# Fitting a nanobody to the strands and helix of TdcF

This site on the bacterial protein TdcF poses a problem of mixed chemistry. It offers a strand edge whose backbone needs hydrogen-bond partners, along with exposed hydrophobic side chains that lie close to charged ones. A binder has to cover the greasy surface without leaving the polar groups buried and unpaired.

Target sequence: MVFISGQLPINPATGEMPEGVSAQTEQSLKNLEAILNEAGCTFDNVVKSTCYLADMSYFGEMNAVYGKYFKGDYPARAAFAVKELPKKALVEIEMIAAK

Starting nanobody sequence: EVQLVESGGGLVQAGDSLRLSCTASGRTIDSYLMAWFRQAPGKEREFVSVILWRSGISDYADSVRGRFSISADSAKNTVYLQMNSLKPEDTAVYYCAVPRNIVVVKSLDPKYVHHWGQGTQVTVSS

Predicted complex (target, then binder):
């Protein structure tokens, strides 16, 4: 099993956080992809994800981006709003993968 | 910078229970991934348990599964390892760890650890 801590939507090379739910979701997923690849995994190995949102009204935009990263079976997923995410992020995504 | 302080180690008899604590300070931990490792005499440091403490999802090395339990108290920035039915082979220095975003349970590589605690000795006599 491979456990990956929640990824804030911060570009690791620049330290910048893009504006908006769609761009932030894309950044979080790119960060997850890099970590998955380091562990010898892809999104196909993901068995569970948890999506933290600053507000549930953001679910639709997050989900539209999220769905582009899975080609086959979708992992078990939980999504919910929290009072505040670190760095005032709108989205944070954590994942568990199986090799 | 984060500091990890383990406590609760000691000398116990086989069959006893012991609870280790690890408190993180510095308030710079944005990761909710914490792990326990141990190093027995003459062996390399090995994985014991991991928790995603925001979601409560956890896992264990096969050698401790069913005997050890990991939990977290996010209000106190503290992770616990409850060790039941202790055996002499559980004798080791136990380390709290903050991984760098990832833990590969079966093939634990210390290079994925960002911060180590100082360690606490657990000795189980027969």
């Amino acid at each position: 099993m491979v456990f990956i801590s929640g990824q804030l939507p911060i570009n690791p090379a620049t330290g910048e956080m893009p504006e908006g739910v769609s761009a932030q979701t894309e950044q979080s997923l790119k960060n997850l992809e890099a970590i998955l690849n380091e562990a010898g995994c892809t999104f196909d190995n993901v068995v569970k994800s948890t999506c933290y949102l600053a507000d549930m009204s953001y679910f639709g935009e997050m989900n539209a981006v999220y769905g582009k990263y899975f080609k086959g079976d979708y992992p078990a997923r939980a999504a919910f709003a929290v009072k505040e995410l670190p760095k005032k992020a709108l989205v944070e995504i954590e994942m568990i993968a199986a090799k | 910078e984060v500091q990890l302080v383990e406590s609760g180690g000691g000398l116990v008899q086989a069959g006893d229970s012991l609870r280790l604590s690890c408190t993180a300070s510095g308030r710079t931990i944005d990761s909710y991934l914490m792990a326990w490792f141990r190093q027995a005499p003459g062996k390399e440091r090995e994985f014991v348990s991991v928790i995603l403490w925001r979601s409560g999802i956890s896992d264990y090395a096969d050698s401790v599964r069913g005997r050890f339990s990991i939990s977290a108290d996010s209000a106190k920035n503290t992770v616990y390892l409850q060790m039941n039915s202790l055996k002499p082979e559980d004798t080791a220095v136990y380390y709290c760890a903050v991984p760098r975003n990832i833990v590969v349970v079966k093939s634990l590589d210390p290079k994925y650890v960002h911060h180590w605690g100082q360690g606490t000795q657990v000795t189980v006599s027969s």

Every structure and outcome here is computed, and none comes from a measurement. Residues are numbered sequentially along each chain, not by an antibody scheme.

In the starting model, the binder's CDR3 runs along the target's first strand, with Asn101, Val103 and Val105 pairing backbone to backbone with target Ser5, Phe3 and Met1. Binder Leu33, Val50, Leu52 and Asp59 gather around target Phe3, while binder Arg54 forms a salt bridge with target Glu92. This nanobody is the initial working design.

## Trial 1: Asp30 to Ser and Tyr32 to Thr

Both swaps are in the binder's CDR1, where Asp30 grazes target Lys87 and Tyr32 has no settled partner. The variant's affinity is estimated to be higher than that of the working design, and both swaps are kept.

Thr32 hydrogen-bonds to target Ser5 through its backbone, and also to the Gly6 backbone and Glu94. Ser30 only brushes target Glu92. Binder Ser31 gains a hydrogen bond to target Ser5 as Asn101 gives one up. A short hydroxyl side chain plausibly suits this polar spot, but the credit cannot be divided between the swaps.

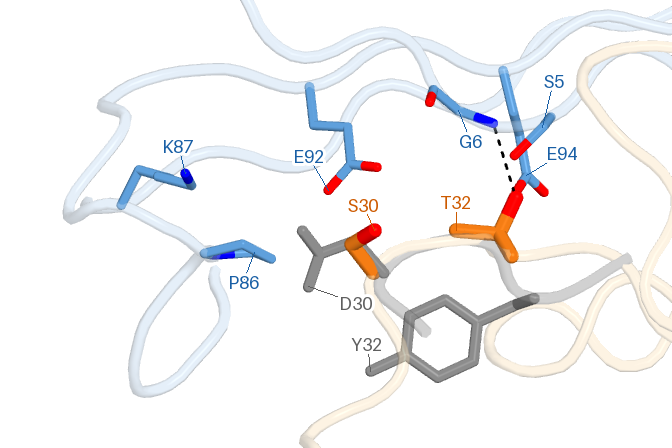
Asp30 to Ser and Tyr32 to Thr, with old side chains gray, new ones orange, and target Ser5, Gly6, Pro86, Lys87, Glu92 and Glu94 blue. These views use one predicted model apiece and draw its polar contacts as dashes; a bond that most other predictions lack is treated as absent in the text.

## Trial 2: Ile29 to Phe

Binder Ile29, in CDR1, has no lasting contact with the target. With Phe in its place, predicted affinity stays about the same, so Ile remains. The ring finds no partner either.

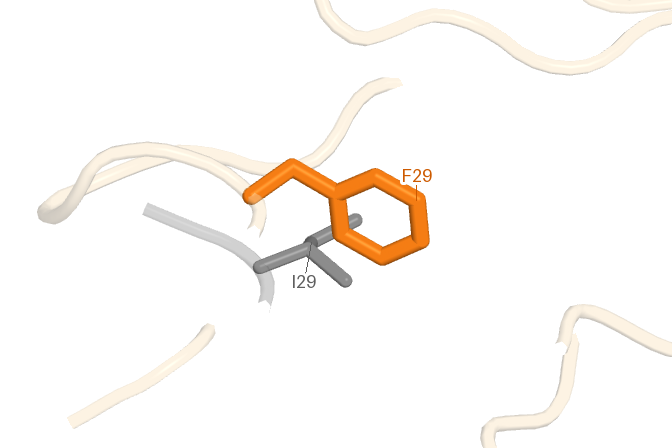
Ile29 to Phe, with no target residue near enough to draw.

## Trial 3: Ile102 to Phe

In CDR3, Ile102 lies against target Val2 and Ile4 on the strand and Ile35 and Ala39 on the helix. The swap to Phe is predicted to enhance affinity and joins the working design.

The ring keeps those neighbors and reaches target Glu38, which binder Tyr112 now touches too. Hydrogen bonds from binder Thr32 to target Glu94 and from binder Asn101 to target Gln7 disappear. A broad, rigid ring probably covers the hydrophobic surface between strand and helix well enough to outweigh those losses.

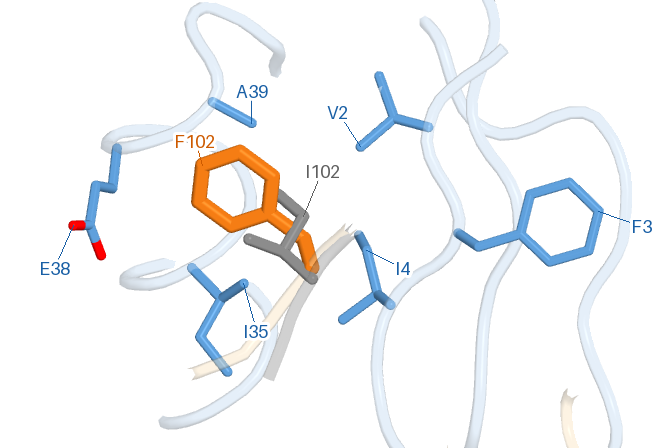
Ile102 to Phe beside target Val2, Phe3, Ile4, Ile35, Glu38 and Ala39.

## Trial 4: Ser31 to Asn

Ser31 in CDR1 hydrogen-bonds to target Ser5. With Asn there, computed affinity roughly matches that of the working design, and Ser stays. Asn bonds to the same residue, suggesting that either small polar group can do the job.

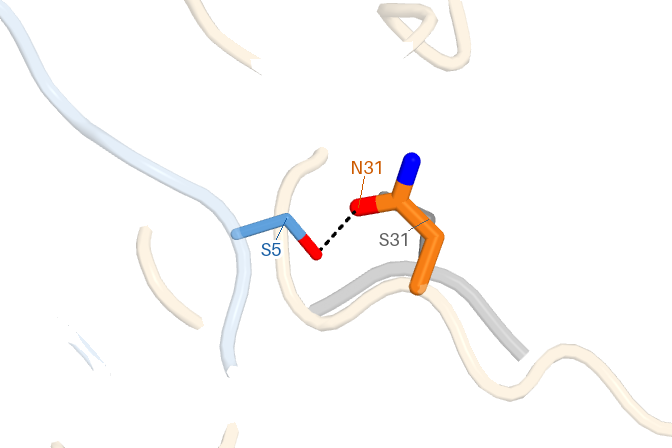
Ser31 to Asn next to target Ser5.

## Trial 5: Leu33 to Tyr and Val103 to Trp

Leu33 in CDR1 rests against target Phe3, Ile4 and Ser5, and Val103 in CDR3 pairs with the backbone of Phe3. With both enlarged, predicted recognition of the target is far poorer, and the swaps are dropped.

The variant cannot be placed reliably on the target, so there are no new contacts to read. The bulky aromatics may crowd Phe3 and disturb the strand pairing, though either swap alone could be responsible.

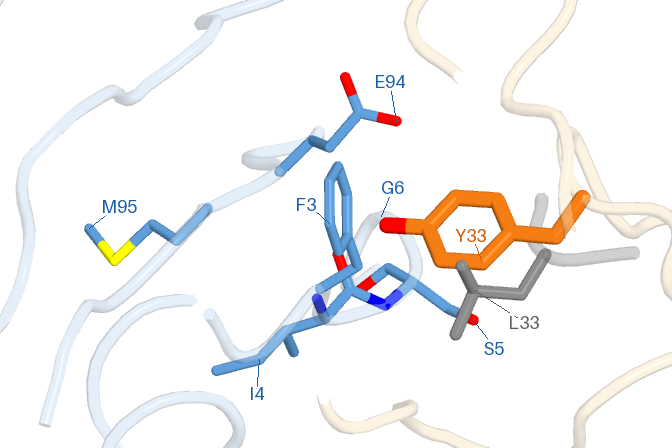
Leu33 to Tyr with target Phe3, Ile4, Ser5, Gly6, Glu94 and Met95.

## Trial 6: Thr32 to Trp and Leu52 to Arg

Binder Thr32 hydrogen-bonds to target Ser5 and Gly6, while Leu52 in CDR2 contacts target Phe3, Glu94 and Ile96. Against the working design, this variant is expected to be a much weaker binder, and neither swap is kept.

No dependable model of the complex emerges. Trp may be too large for the polar niche, or Arg may bring charge onto a largely hydrophobic patch despite the nearby Glu94. The trial cannot separate these explanations.

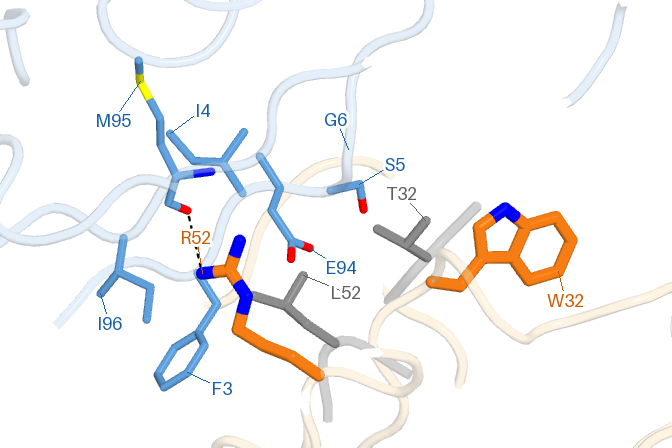
Thr32 to Trp and Leu52 to Arg, with target Phe3 through Gly6 and Glu94 through Ile96.

## Trial 7: Ser58 to Asp

Ser58 in CDR2 makes only glancing contact with target Phe3. The Asp variant's affinity is estimated to be close to that of the working design, which keeps Ser. Asp is just as peripheral, so its charge probably has little to act on.

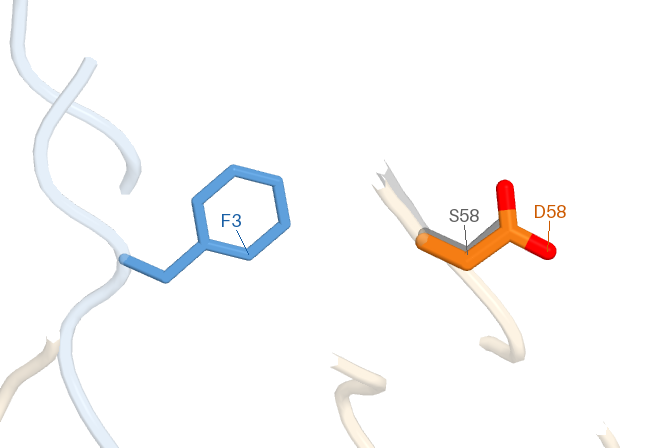
Ser58 to Asp near target Phe3.

## Trial 8: Ser55 to Val

Ser55 in CDR2 hydrogen-bonds to target Glu94 and, through its backbone, to Tyr52. Predicted affinity for the Val variant holds about level, and the swap is not adopted.

Val loses both bonds and lightly touches target Thr50, Tyr52, Phe80 and Glu94. Meanwhile binder Thr32 regains its bond to Glu94, which may compensate by keeping the carboxylate paired.

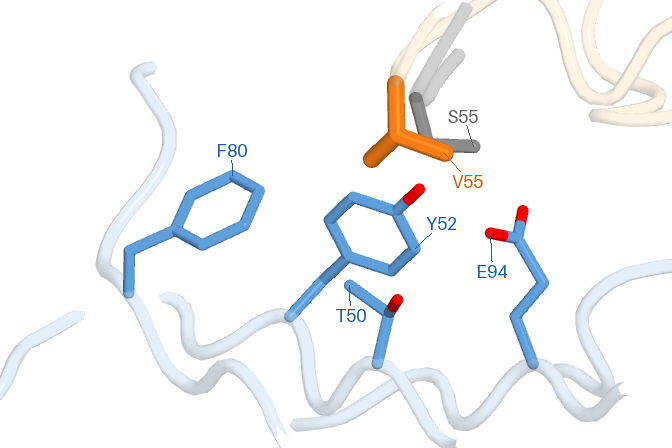
Ser55 to Val among target Thr50, Tyr52, Phe80 and Glu94.

## Trial 9: Ser58 to Met

Binder Ser58, at the fringe of target Phe3, now gives way to a long nonpolar side chain. The swap is predicted to be essentially neutral for affinity, so Ser stays. Met still only skims the ring, and its extra length apparently buys no useful packing.

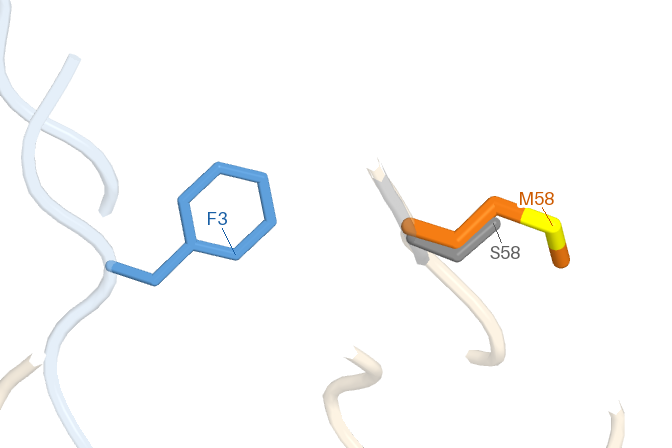
Ser58 to Met near target Phe3.

## Trial 10: Arg54 to Phe

Arg54 in CDR2 leans on target Tyr52 and makes the salt bridge with Glu92. With Phe there, computed affinity decreases relative to the working design, and Arg is retained.

Phe still meets Tyr52 but cannot pair with the carboxylate. Binder Ile57 also loses contact with target Phe3, although Thr32 recovers its bond to target Glu94. The missing salt bridge is the likeliest cost, since Arg supplies both a packing surface and a charge.

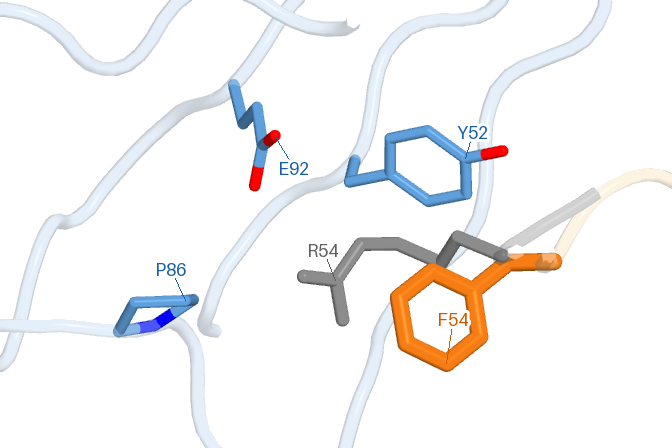
Arg54 to Phe with target Tyr52, Pro86 and Glu92.

## Trial 11: Lys106 to Glu

Lys106 sits just beyond the paired stretch of CDR3 and makes no persistent contact with the target. In the Glu variant, predicted recognition is better, and the swap is carried forward.

Glu106 hydrogen-bonds to the backbone of target Met1. Some packing is lost, as binder Leu33, Val105 and Tyr112 ease away from target Ile4, Met1 and Glu38, respectively. The new bond may secure the end of the strand pairing, and an acid should suit the modelled chain's amino terminus better than Lys does.

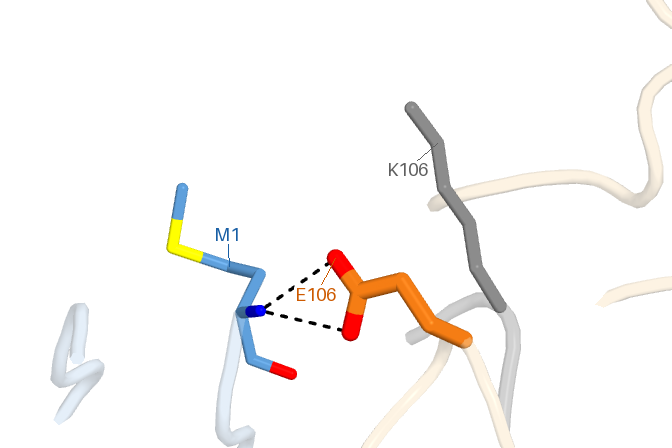
Lys106 to Glu beside target Met1.

## Trial 12: Ile57 to Pro

Ile57 in CDR2 touches target Phe3, Lys48 and Ile96. The Pro variant is expected to bind about as well as the working design, which keeps Ile. Pro stays against Lys48 and Ile96 but leaves Phe3, a loss perhaps tolerated because other binder residues surround that ring.

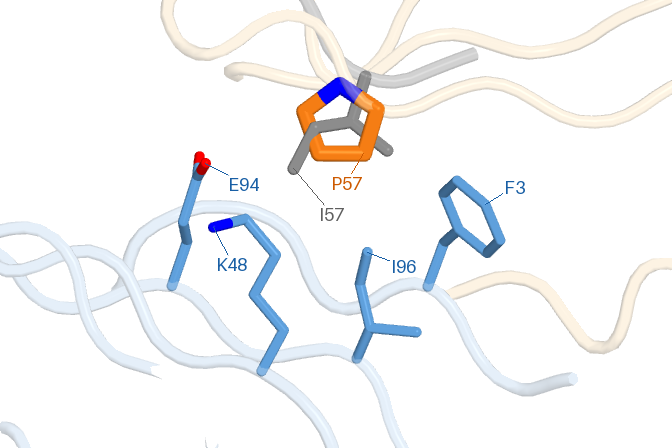
Ile57 to Pro with target Phe3, Lys48, Glu94 and Ile96.

## Trial 13: Asn101 to Arg

Asn101 in CDR3 pairs with the backbone of target Ser5 and sits against Ile35. The Arg variant's affinity is estimated to be lower than that of the working design, so Asn stays.

Arg preserves both interactions and adds a salt bridge to target Glu38. Binder Leu33, Val104 and Val105 gain packing against target Ile4, Val2 and Met1, but Glu106 loses its bond to Met1. An exposed salt bridge may repay too little to cover that loss and the cost of ordering a long side chain.

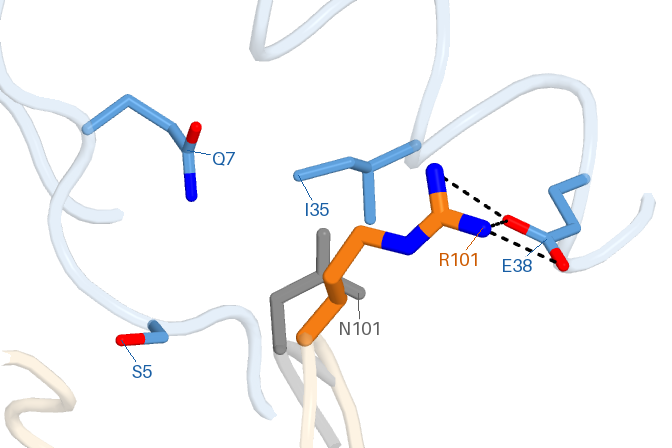
Asn101 to Arg with target Ser5, Gln7, Ile35 and Glu38.

## Trial 14: Ile29 to Phe

This CDR1 swap returns in a binder that now carries Phe102 and Glu106, with Ile29 still lacking a regular target partner. Predicted affinity goes down, and Ile is kept.

Phe29 again makes no stable contact, so the interface does not explain why a previously neutral swap now does harm. An effect on loop shape is possible but unproven.

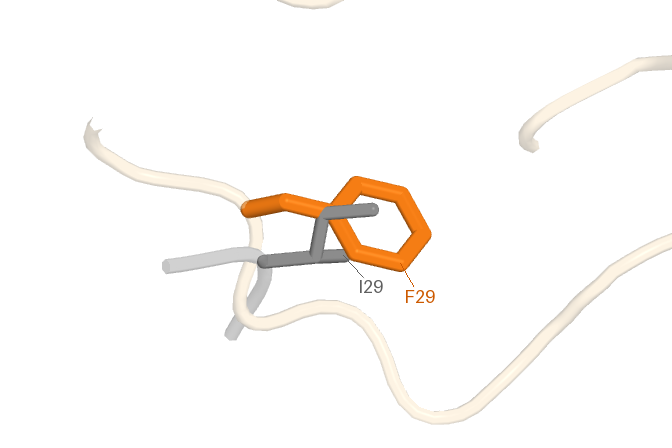
Ile29 to Phe, with no target residue within drawing range.

## Trial 15: Ser58 to Ala

This swap removes the hydroxyl from binder Ser58, which just grazes target Phe3. It is predicted to be about neutral for affinity, and Ser remains. Ala makes the same faint contact as Asp and Met, suggesting that this side chain contributes little.

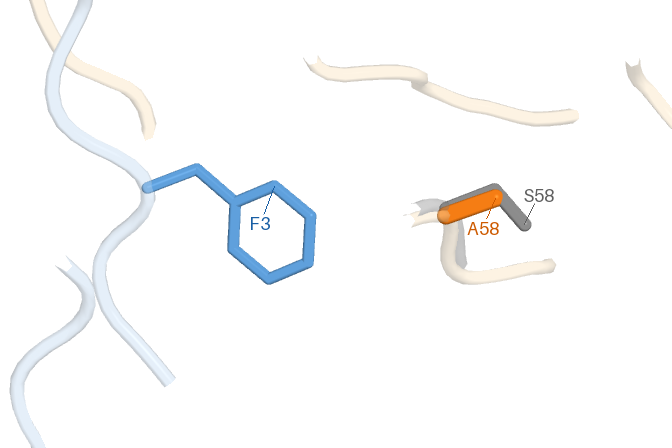
Ser58 to Ala near target Phe3.

## Trial 16: Phe102 to Met

Phe102 in CDR3 covers target Val2, Ile4, Ile35, Glu38 and Ala39. With Met there, computed affinity falls below that of the working design, and Phe is retained.

Met reaches the same residues. As with Arg101, binder Leu33, Val104 and Val105 gain packing while Glu106 loses its bond to target Met1. That loss may contribute, but both Ile and Met trail Phe here, which points to the ring's shape and rigidity.

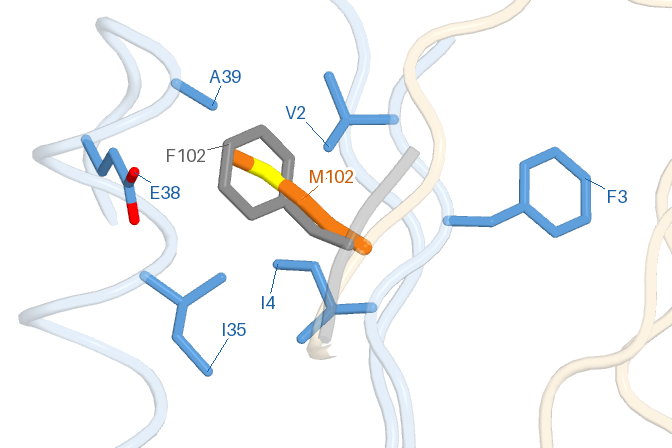
Phe102 to Met beside target Val2, Phe3, Ile4, Ile35, Glu38 and Ala39.

## The final design and what the target wants

The best design overall comes from trial 11 and carries Asp30 to Ser, Tyr32 to Thr, Ile102 to Phe and Lys106 to Glu. It is predicted to bind far better than the starting nanobody, although confidence in its modelled interface is only moderate.

Final sequence: EVQLVESGGGLVQAGDSLRLSCTASGRTISSTLMAWFRQAPGKEREFVSVILWRSGISDYADSVRGRFSISADSAKNTVYLQMNSLKPEDTAVYYCAVPRNFVVVESLDPKYVHHWGQGTQVTVSS

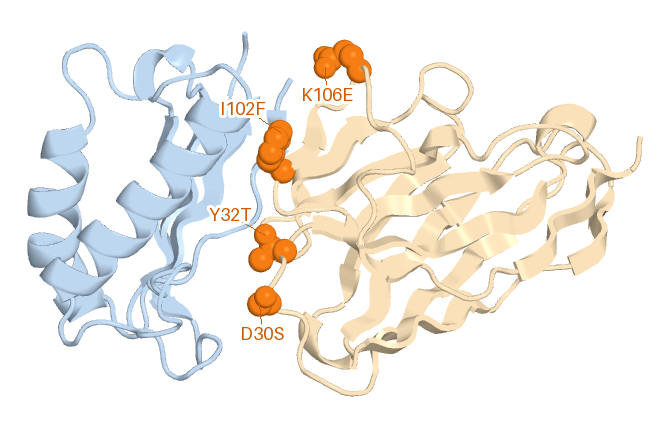
The whole final complex, with the target pale blue, the binder pale orange and side chains that differ from the start as orange spheres.

The predictions favor a binder that pairs with the target's first strand through the backbones of positions 101, 103 and 105. Along that stretch they prefer an aromatic ring at 102, between the target's strand and helix, and Glu at 106, near target Met1. The favored models enclose target Phe3 with modest aliphatic side chains at binder positions 33, 50, 52, 103 and 105.

Around this core, they favor binder Arg54 opposite target Glu92 and small polar residues in CDR1, with Thr32 facing target Ser5 and Gly6, though its benefit is seen only together with Ser30. Binder positions 31, 55, 57 and 58 tolerate the swaps tried without gaining from them.

The predictions argue most strongly against the paired bulky or charged swaps at 33 and 103 and at 32 and 52. They also disfavor Phe at 54, Met at 102, Phe at 29 in the final background, and Arg at 101, where even an added salt bridge comes with weaker predicted binding.